# Tuning a nanobody against the Uup C-terminal domain

The starting design was a 126-residue nanobody modelled against an ABC transporter Uup C-terminal domain-containing protein from Bacilli. All structures and outcomes here come from prediction rather than measurement, and real binding may differ.

Target: MNELQYENNLVLLGQLRDQLQRLEETDYMTAYYKGYSASGATLEEIKAELQMLEAQIHKLEEELDDFEW

Starting nanobody: QVQLVESGGGPVEAGGSLRLSCAASGRTRSARALAWFRQAPGKEREFLSVLGKYDPNASIADSVKGRFTMSRDPAKITVYLQMNGLKPEDTAVYYCAASRTVSPLKARLPESYADWGQGTQVTVSS

Backbone model:
Amino acid sequence: MNELQYENNLVLLGQLRDQLQRLEETDYMTAYYKGYSASGATLEEIKAELQMLEAQIHKLEEELDDFEW
Amino acid sequence: QVQLVESGGGPVEAGGSLRLSCAASGRTRSARALAWFRQAPGKEREFLSVLGKYDPNASIADSVKGRFTMSRDPAKITVYLQMNGLKPEDTAVYYCAASRTVSPLKARLPESYADWGQGTQVTVSS
């Protein structure tokens, strides 16, 4: 992985983590209380999206992980 | 799994500063977040700060923002909590914790952390 690819992956990781936070804080609560999110997703669809997004983030971190902390 | 050892606590006068250290060892490669919490007697554990493995900056709780900062040692698996402007209300046992979570929201919750240090006491006198 070259320097540009590494930096692009870090940017992507930040974007995915931001998406995860928005999904957890906003869409989940809206779907929980109103039956669907602003985009029309049900609570079950939101839960599935959360699982997929967390897996995506874990996979990206594994591709980046060449060191101990 | 991950062994965590806090140090640097002790008595300090109000307005003073302390730097806490947390040395991590064991299976540290699996950790995705290192965090600081504190617990005053009779209260629940309070989130203070967290640093994700790939995050350039720590997240800090609003209650201590501007006074506390978190950092990591570039040479060893150690994170620090720099505490400035200490108040008697900051008196607590301070804990370091490690989690596999990648969720920024879950990283603020004590129940997301599987590995904990034994804590270091900070006592701020008037």
């Amino acid at each position: 992985m070259n320097e540009l690819q590494y930096e692009n992956n870090l940017v992507l990781l930040g974007q995915l983590r931001d998406q995860l936070q928005r999904l957890e804080e906003t869409d989940y609560m809206t779907a929980y209380y109103k039956g669907y999110s602003a985009s029309g997703a049900t609570l079950e669809e939101i839960k599935a999206e959360l699982q997929m997004l967390e897996a995506q983030i874990h996979k990206l971190e594994e591709e980046l992980d060449d060191f101990e902390w | 799994q991950v062994q965590l050892v806090e140090s640097g606590g002790g008595p300090v006068e109000a307005g003073g500063s302390l730097r806490l250290s947390c040395a991590a060892s064991g299976r540290t490669r699996s950790a995705r977040a290192l965090a600081w919490f504190r617990q005053a007697p009779g209260k629940e554990r309070e989130f203070l700060s967290v640093l994700g493995k790939y995050d350039p900056n720590a997240s800090i709780a609003d209650s201590v923002k501007g006074r506390f900062t978190m950092s990591r040692d570039p040479a060893k698996i150690t994170v620090y909590l720099q505490m400035n402007g200490l108040k008697p209300e900051d008196t607590a046992v301070y804990y370091c914790a490690a989690s596999r979570t990648v969720s920024p929201l879950k990283a603020r919750l004590p129940e997301s952390y599987a590995d904990w240090g034994q804590g270091t006491q900070v006592t701020v006198s008037s």

Residues are numbered sequentially along each chain, without an antibody numbering scheme.

The nanobody lay across the target's helices and acidic tail. CDR1 and framework residues R72 and I77 gathered around the tail, which ends in target W69. In CDR2, K53 paired with target D65, D55 paired with target R17, and Y54 rested against target L13, E61 and L64. CDR3 reached helical target residues including E24, E54, I57 and H58.

Each trial introduced mutations into the reference, meaning the best design so far, and was compared with it.

## Trial 1: L34F

Nanobody L34, in CDR1, rested against target W69. On this prediction, L34F would weaken binding. The variant could not be placed reliably on the target, perhaps because a rigid ring fitted poorly beside the tryptophan. The starting design remained the reference.

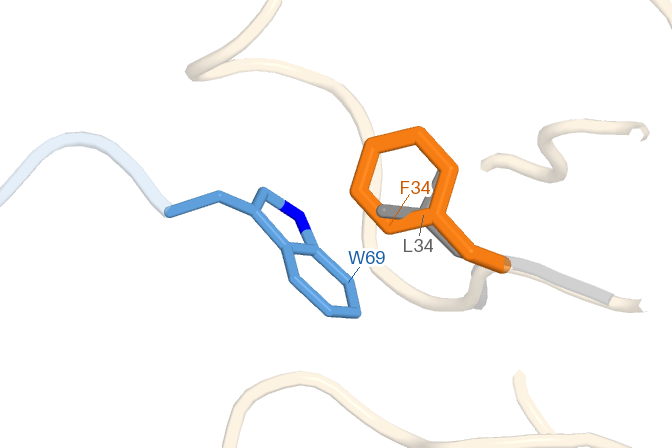
L34F laid onto the earlier pose near target W69, with the old side chain in gray, the new one in orange and the target in blue. Only one of the repeated predictions is pictured each time, with dashes for its possible hydrogen bonds; the text counts only contacts that most of the models share.

## Trial 2: L34P

The same leucine next to target W69 became proline. The interface after L34P was plausibly less stable, and the mutation was dropped. No dependable binding pose emerged. Proline has a shorter reach and lacks a backbone NH, so it may have disturbed both the contact and the local fold.

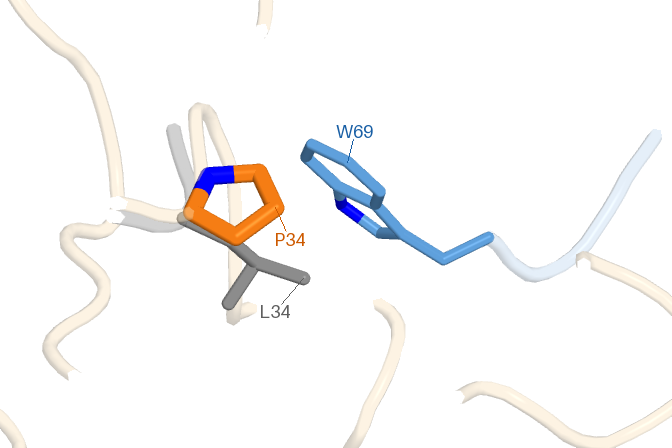
L34P laid onto the earlier pose beside target W69.

## Trial 3: R32H+G52I+D55Q+V102L

Nanobody R32 and D55 formed salt bridges with target E61 and R17, respectively, while G52 grazed target W69. In CDR3, V102 touched target E54, I57 and H58 and hydrogen-bonded through its backbone to target R17.

Checked in silico, the set looked like a downgrade and was discarded. Its pose was uncertain. Weakening the charge pairs was a possible cause, but no mutation could be singled out.

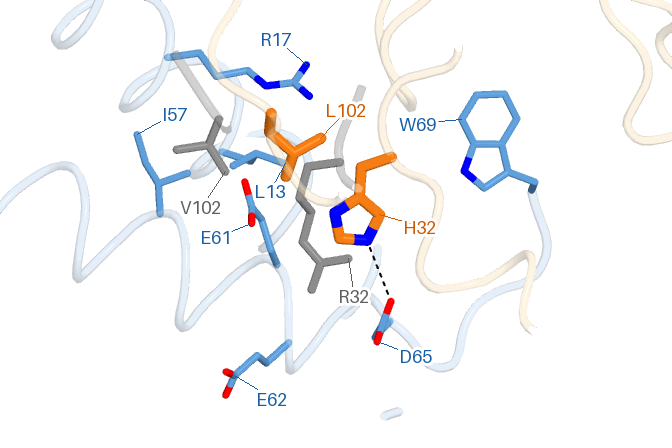
V102L and R32H, with target residues including R17, I57, E61 and D65.

## Trial 4: R29G+A31V+Y54W+S103D

Nanobody R29 bonded with target D65 and touched E68, and the backbone of A31 bonded to target W69. Y54 lay against target L13, E61 and L64, with backbone partners at E61 and D65. S103 hydrogen-bonded to target E24.

The combination was predicted to reduce affinity and was not kept. The model found no convincing placement. S103D would bring an acid close to target E24, one possible liability among these changes.

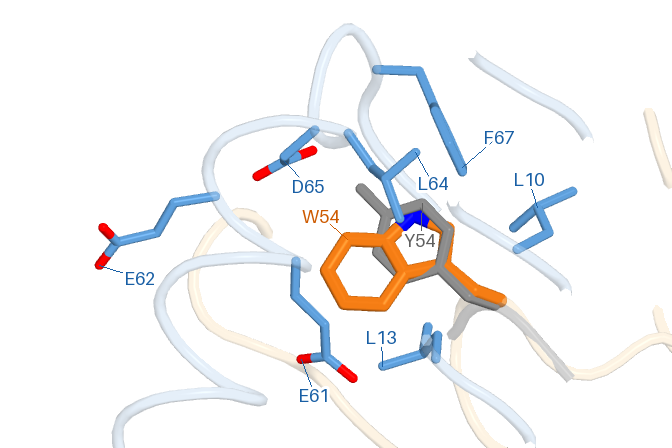
Y54W laid onto the earlier pose among target L10, L13, E61, L64 and F67.

## Trial 5: G52F

Nanobody G52, in CDR2, had no side chain and only brushed target W69. On this prediction, G52F would strengthen binding, and it became the reference.

F52 made light contact with target R17 and W69. Nanobody R29 gained a hydrogen bond to the backbone of target D66 but lost its salt bridge to D65. These contacts did not clearly explain the gain, though the ring may have filled space or steadied the loop.

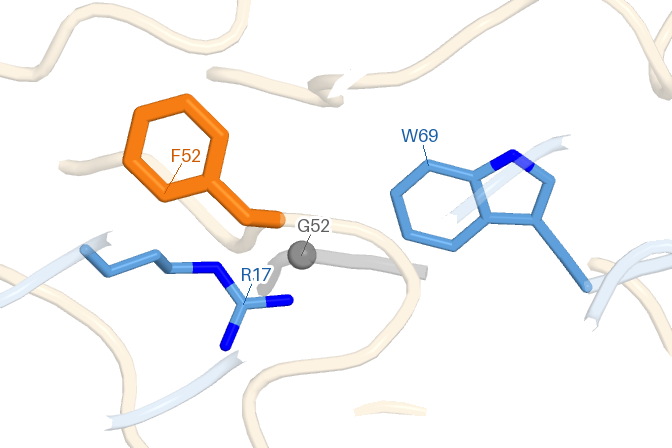
G52F with target R17 and W69.

## Trial 6: K106R

Nanobody K106, in CDR3, formed a salt bridge with target E54. The interface after K106R was plausibly as stable as before, so lysine stayed.

R106 paired with both target E24 and E54, and nanobody P104 gained contact with target R17. However, nanobody R29 and Y54 lost hydrogen bonds to the tail's backbone, which may have cancelled any benefit.

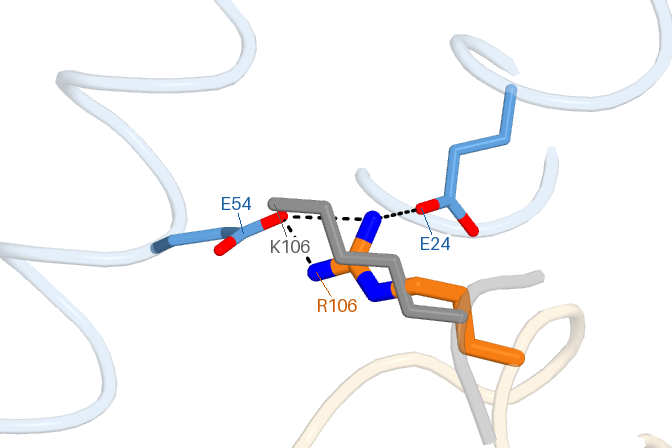
K106R with target E24 and E54.

## Trial 7: T28L+L34P+L51T+Y54R

Nanobody T28 skimmed target E68 and W69. L34 rested on that tryptophan, and L51 lay at its margin. Y54 contacted target L10, L13, E61 and L64 and bonded to the backbone of L64 and D65.

In silico, this looked like a large downgrade, and the reference stood. No trustworthy pose was found. L34P had already fared poorly alone, and Y54R put a charge beside leucines, but their shares of the loss were unknown.

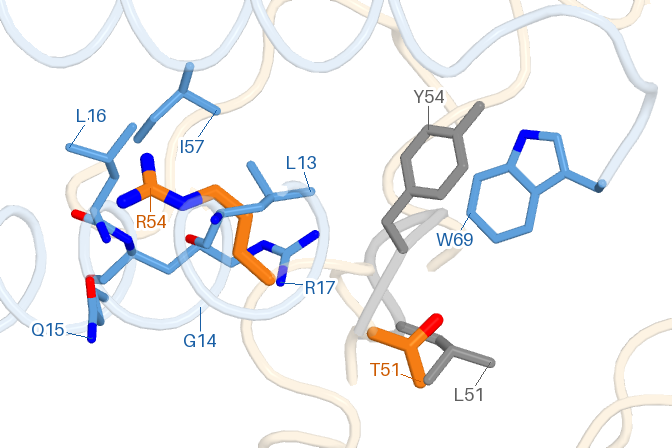
Y54R and L51T laid onto the earlier pose, with target residues including L13, R17, I57 and W69.

## Trial 8: Y54M+R100T+P104W+L105F

Nanobody Y54 occupied the leucine-rich patch around target L13 and L64. In CDR3, R100 grazed target H58, P104 touched target L20, and L105 met target E24 through contact and a backbone hydrogen bond.

The forecast for this set was reduced affinity, so it was set aside. The pose was unresolved. Losing the ring at 54 or crowding CDR3 could each have contributed.

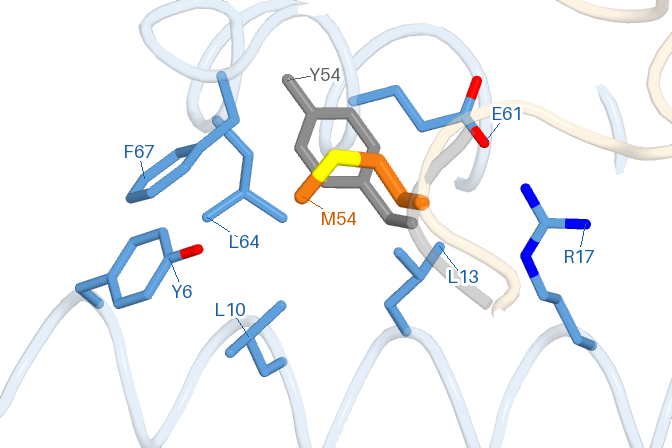
Y54M with target residues including L10, L13, E61, L64 and F67.

## Trial 9: Y54E

Here nanobody Y54 alone was changed, at its seat against target L10, L13, E61 and L64. On this prediction, Y54E would make binding much weaker, and tyrosine was retained.

The variant had no reliable placement. Glutamate probably suited the site badly on both counts, bringing charge to a greasy patch and facing repulsion from target E61 and D65.

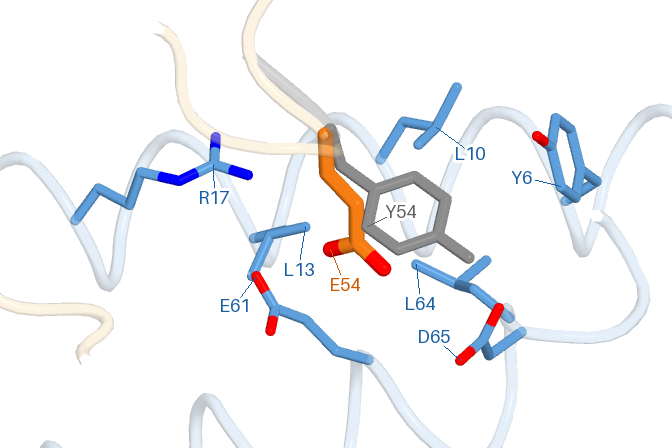
Y54E laid onto the earlier pose near target L10, L13, E61, L64 and D65.

## Trial 10: P104F

Nanobody P104 touched only target L20. The modelled interface after P104F was plausibly far more stable, and the variant became the reference.

F104 spread across target R17, L20 and Q21, and its backbone hydrogen-bonded to target E24. The ring likely covered helical surface beyond proline's reach, while removing proline freed a backbone NH for bonding. This apparently outweighed the loss of nanobody R29's bond to target D66.

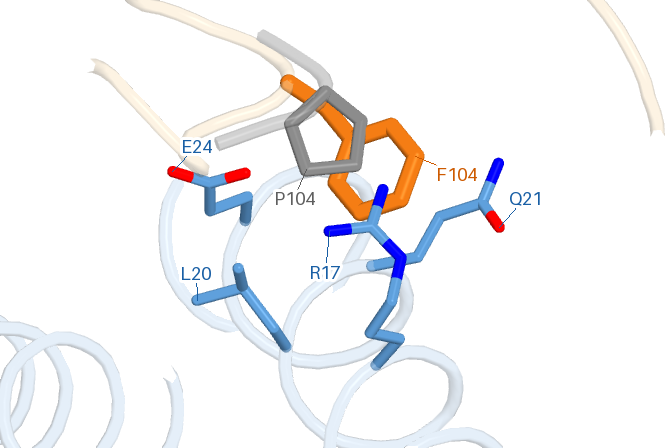
P104F with target R17, L20, Q21 and E24.

## Trial 11: R29Q+L34M+Y54F+R100T

Nanobody R29 was now paired with target D65, L34 touched target W69, and R100 grazed target H58. Y54 contacted target L13, E61, L64 and D66, hydrogen-bonding to the last.

Checked in silico, the set looked like an upgrade, and all its mutations were carried forward. Q29 lay against target D65 and hydrogen-bonded to it and to the backbone of F67. F54 gave up the D66 contacts but touched target L13, E61, L64, D65 and F67. M34 and T100 kept their predecessors' partners. Nanobody T28 gained a backbone bond to target W69, while F104 lost contact with target R17. A closer fit to the tail may have helped, though no single mutation could be credited.

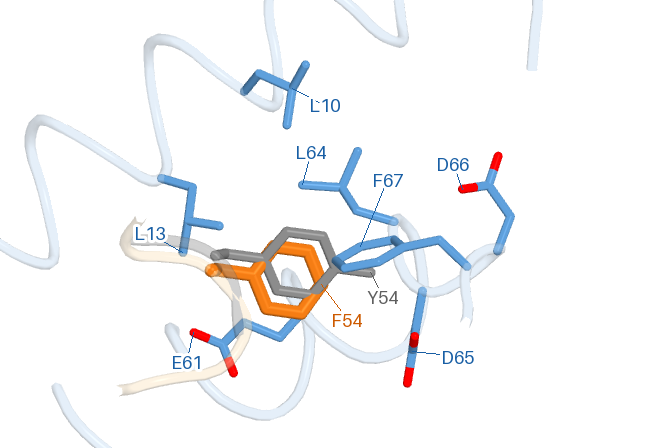
Y54F with target residues including L13, E61, L64, D65 and F67.

## Trial 12: D55W

Nanobody D55, in CDR2, formed a salt bridge with target R17. D55W was predicted to reduce affinity sharply and was rejected.

W55 lay against the arginine without pairing with its charge. Nanobody T100 and V102 gained backbone bonds to target H58 and R17, respectively, while L105 lost contact with target M29. The new contacts seemed a poor substitute for the salt bridge.

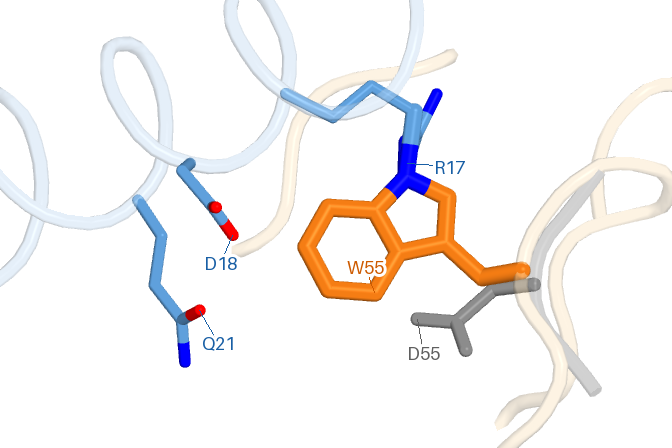
D55W with target R17, D18 and Q21.

## Trial 13: Q29R+F52Y+F104Y+L105F

Nanobody Q29 bonded to target D65 and F67, and F52 now leaned on target R17. F104 covered target L20 and Q21, and L105 touched target E24, Y28 and M29. Both backbones bonded to E24.

On this prediction, the combination would weaken binding greatly, so the reference was unchanged. No credible pose emerged. Every replacement was larger than the original, making crowding a possible but unproven cause.

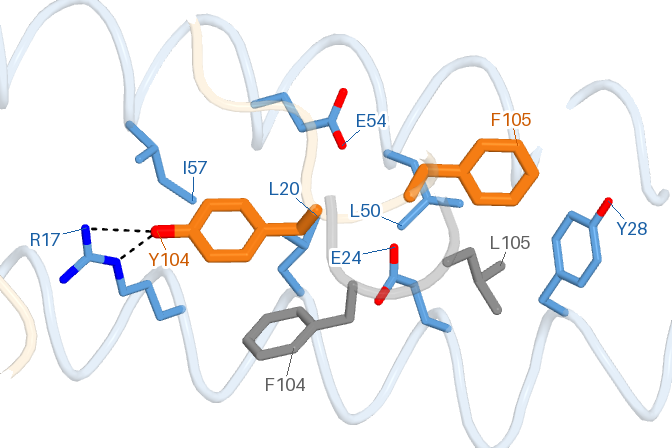
F104Y and L105F, with target residues including R17, L20, E24 and Y28.

## Trial 14: M34I

Nanobody M34 rested against target W69. The interface after M34I was plausibly just as stable, and methionine stayed.

I34 preserved the contact. Together with the phenylalanine and proline results, this suggested that the position accepted several medium-sized, open-chain hydrophobic side chains.

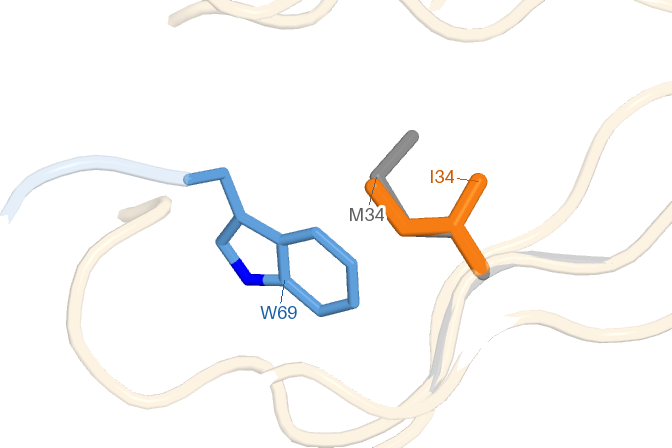
M34I beside target W69.

## Trial 15: R32I+D55R+T100R+S103D

Nanobody R32 formed salt bridges with target E61 and D65, as D55 did with target R17. T100 brushed target H58, and S103 hydrogen-bonded to target E24.

In silico, the set looked like a major downgrade and was dropped. The model could not settle on a pose. Charge mismatch was a likely contributor, since R32I removed a partner for the target's acids, while D55R and S103D each brought like charges together.

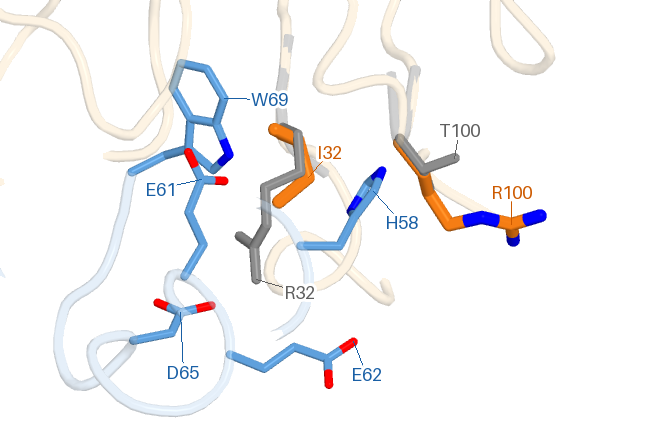
R32I and T100R laid onto the earlier pose, with target H58, E61, E62, D65 and W69.

## Trial 16: R32M

Nanobody R32, in CDR1, lay along target E61 and paired with both E61 and D65. The predicted effect of R32M was a large loss of affinity, so arginine remained.

M32 still touched target E61 but could form no salt bridges. Nanobody T28 lost its bond to target W69 and Q29 lost hold of target D65, although F104 regained contact with target R17. The positive charge probably helped anchor CDR1 to this acidic stretch.

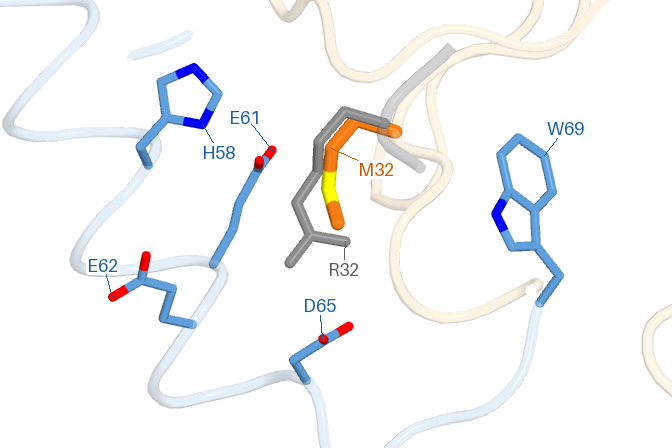
R32M with target H58, E61, E62, D65 and W69.

## Trial 17: F54Y+D55N+T100N+F104Y

Nanobody F54 sat among target L13, E61, L64, D65 and F67, and D55 paired with target R17. T100 skimmed target H58, while F104 covered target L20 and Q21.

On this prediction, the set would make binding weaker, and it was not adopted. Y54 added hydrogen bonds to target L64 and D65, N100 made a backbone bond to target H58, and Y104 kept the existing contacts. Nanobody T28 also bonded to target E68. However, N55 only grazed target R17, Q29 lost its hydrogen bonds, and L105 left target M29. The missing salt bridge was a plausible cause, though it was not isolated.

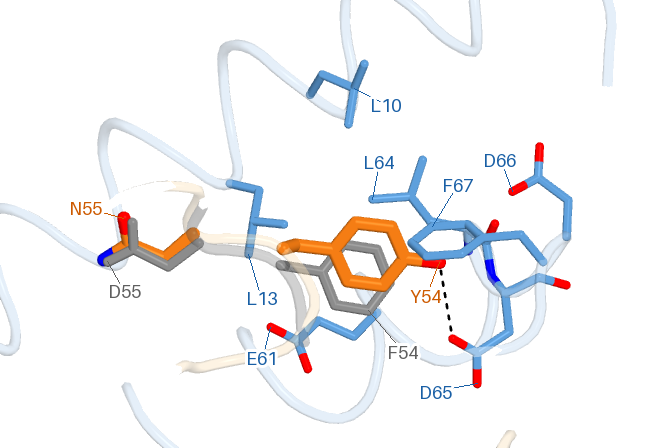
F54Y and D55N, with target residues including L13, E61, L64, D65 and F67.

## Trial 18: D55G

Nanobody D55, the partner of target R17, was stripped of its side chain. The modelled interface after D55G was plausibly less stable, and aspartate was kept.

G55 hardly reached the arginine. Nanobody T28 lost its bond to target W69, and F104 lost contact with target L20 and Q21. With both a larger and a smaller neutral replacement faring worse, the negative charge appeared to be what mattered.

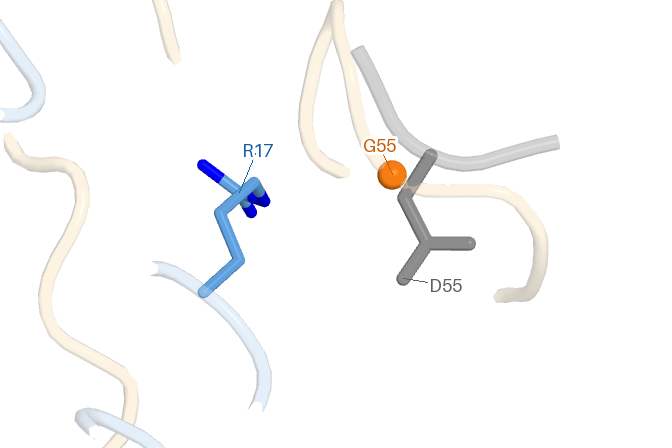
D55G beside target R17.

## Trial 19: F104Y

Nanobody F104 covered target L20 and Q21 and bonded through its backbone to target E24. Checked in silico, F104Y looked like a wash, so phenylalanine stayed.

Y104 kept those contacts and added a hydrogen bond to target R17, but nanobody D55 lost its salt bridge to that arginine. One polar interaction may simply have replaced the other.

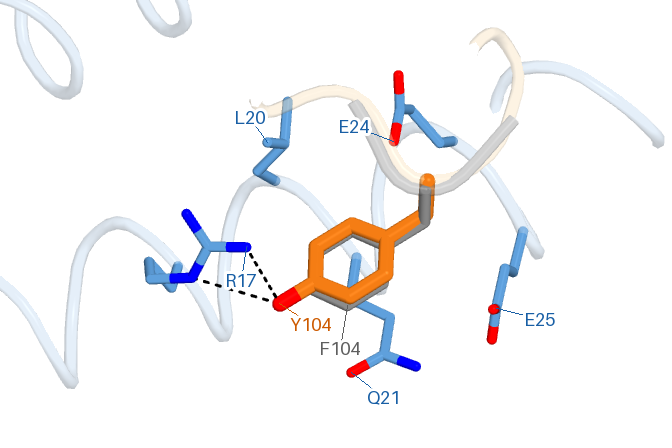
F104Y with target R17, L20, Q21, E24 and E25.

## What the predictions favored

The best design overall came from trial 11 and carried R29Q+L34M+G52F+Y54F+R100T+P104F. It had a confidently modelled interface and was predicted to bind far better than the start.

Final nanobody: QVQLVESGGGPVEAGGSLRLSCAASGRTQSARAMAWFRQAPGKEREFLSVLFKFDPNASIADSVKGRFTMSRDPAKITVYLQMNGLKPEDTAVYYCAASTTVSFLKARLPESYADWGQGTQVTVSS

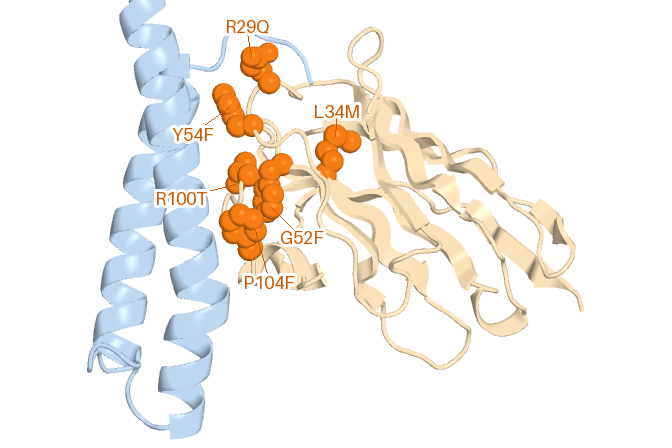
The final complex, with the target in pale blue, the nanobody in pale orange and side chains that differ from the start as orange spheres.

The predictions favored aromatic rings against the target's helices. The clearest case was nanobody position 104, where phenylalanine or tyrosine covered target L20 and Q21. Phenylalanine also suited position 52, beside target R17, and phenylalanine or tyrosine fitted position 54, against target L13 and L64. Near target W69, position 34 accommodated leucine, methionine or isoleucine.

They also favored complementary charges, especially nanobody R32 facing target E61 and D65, and D55 facing target R17. Lysine or arginine served at position 106, opposite target E54. Nanobody Q29, K53, V102, S103 and L105 supplied further contacts, although their individual worth was not tested.

On these predictions, the changes to avoid were neutralizing nanobody positions 32 or 55, putting an acid at 54, and placing phenylalanine or proline at 34. Extra polar contacts offered no expected gain when they came at the expense of existing ones.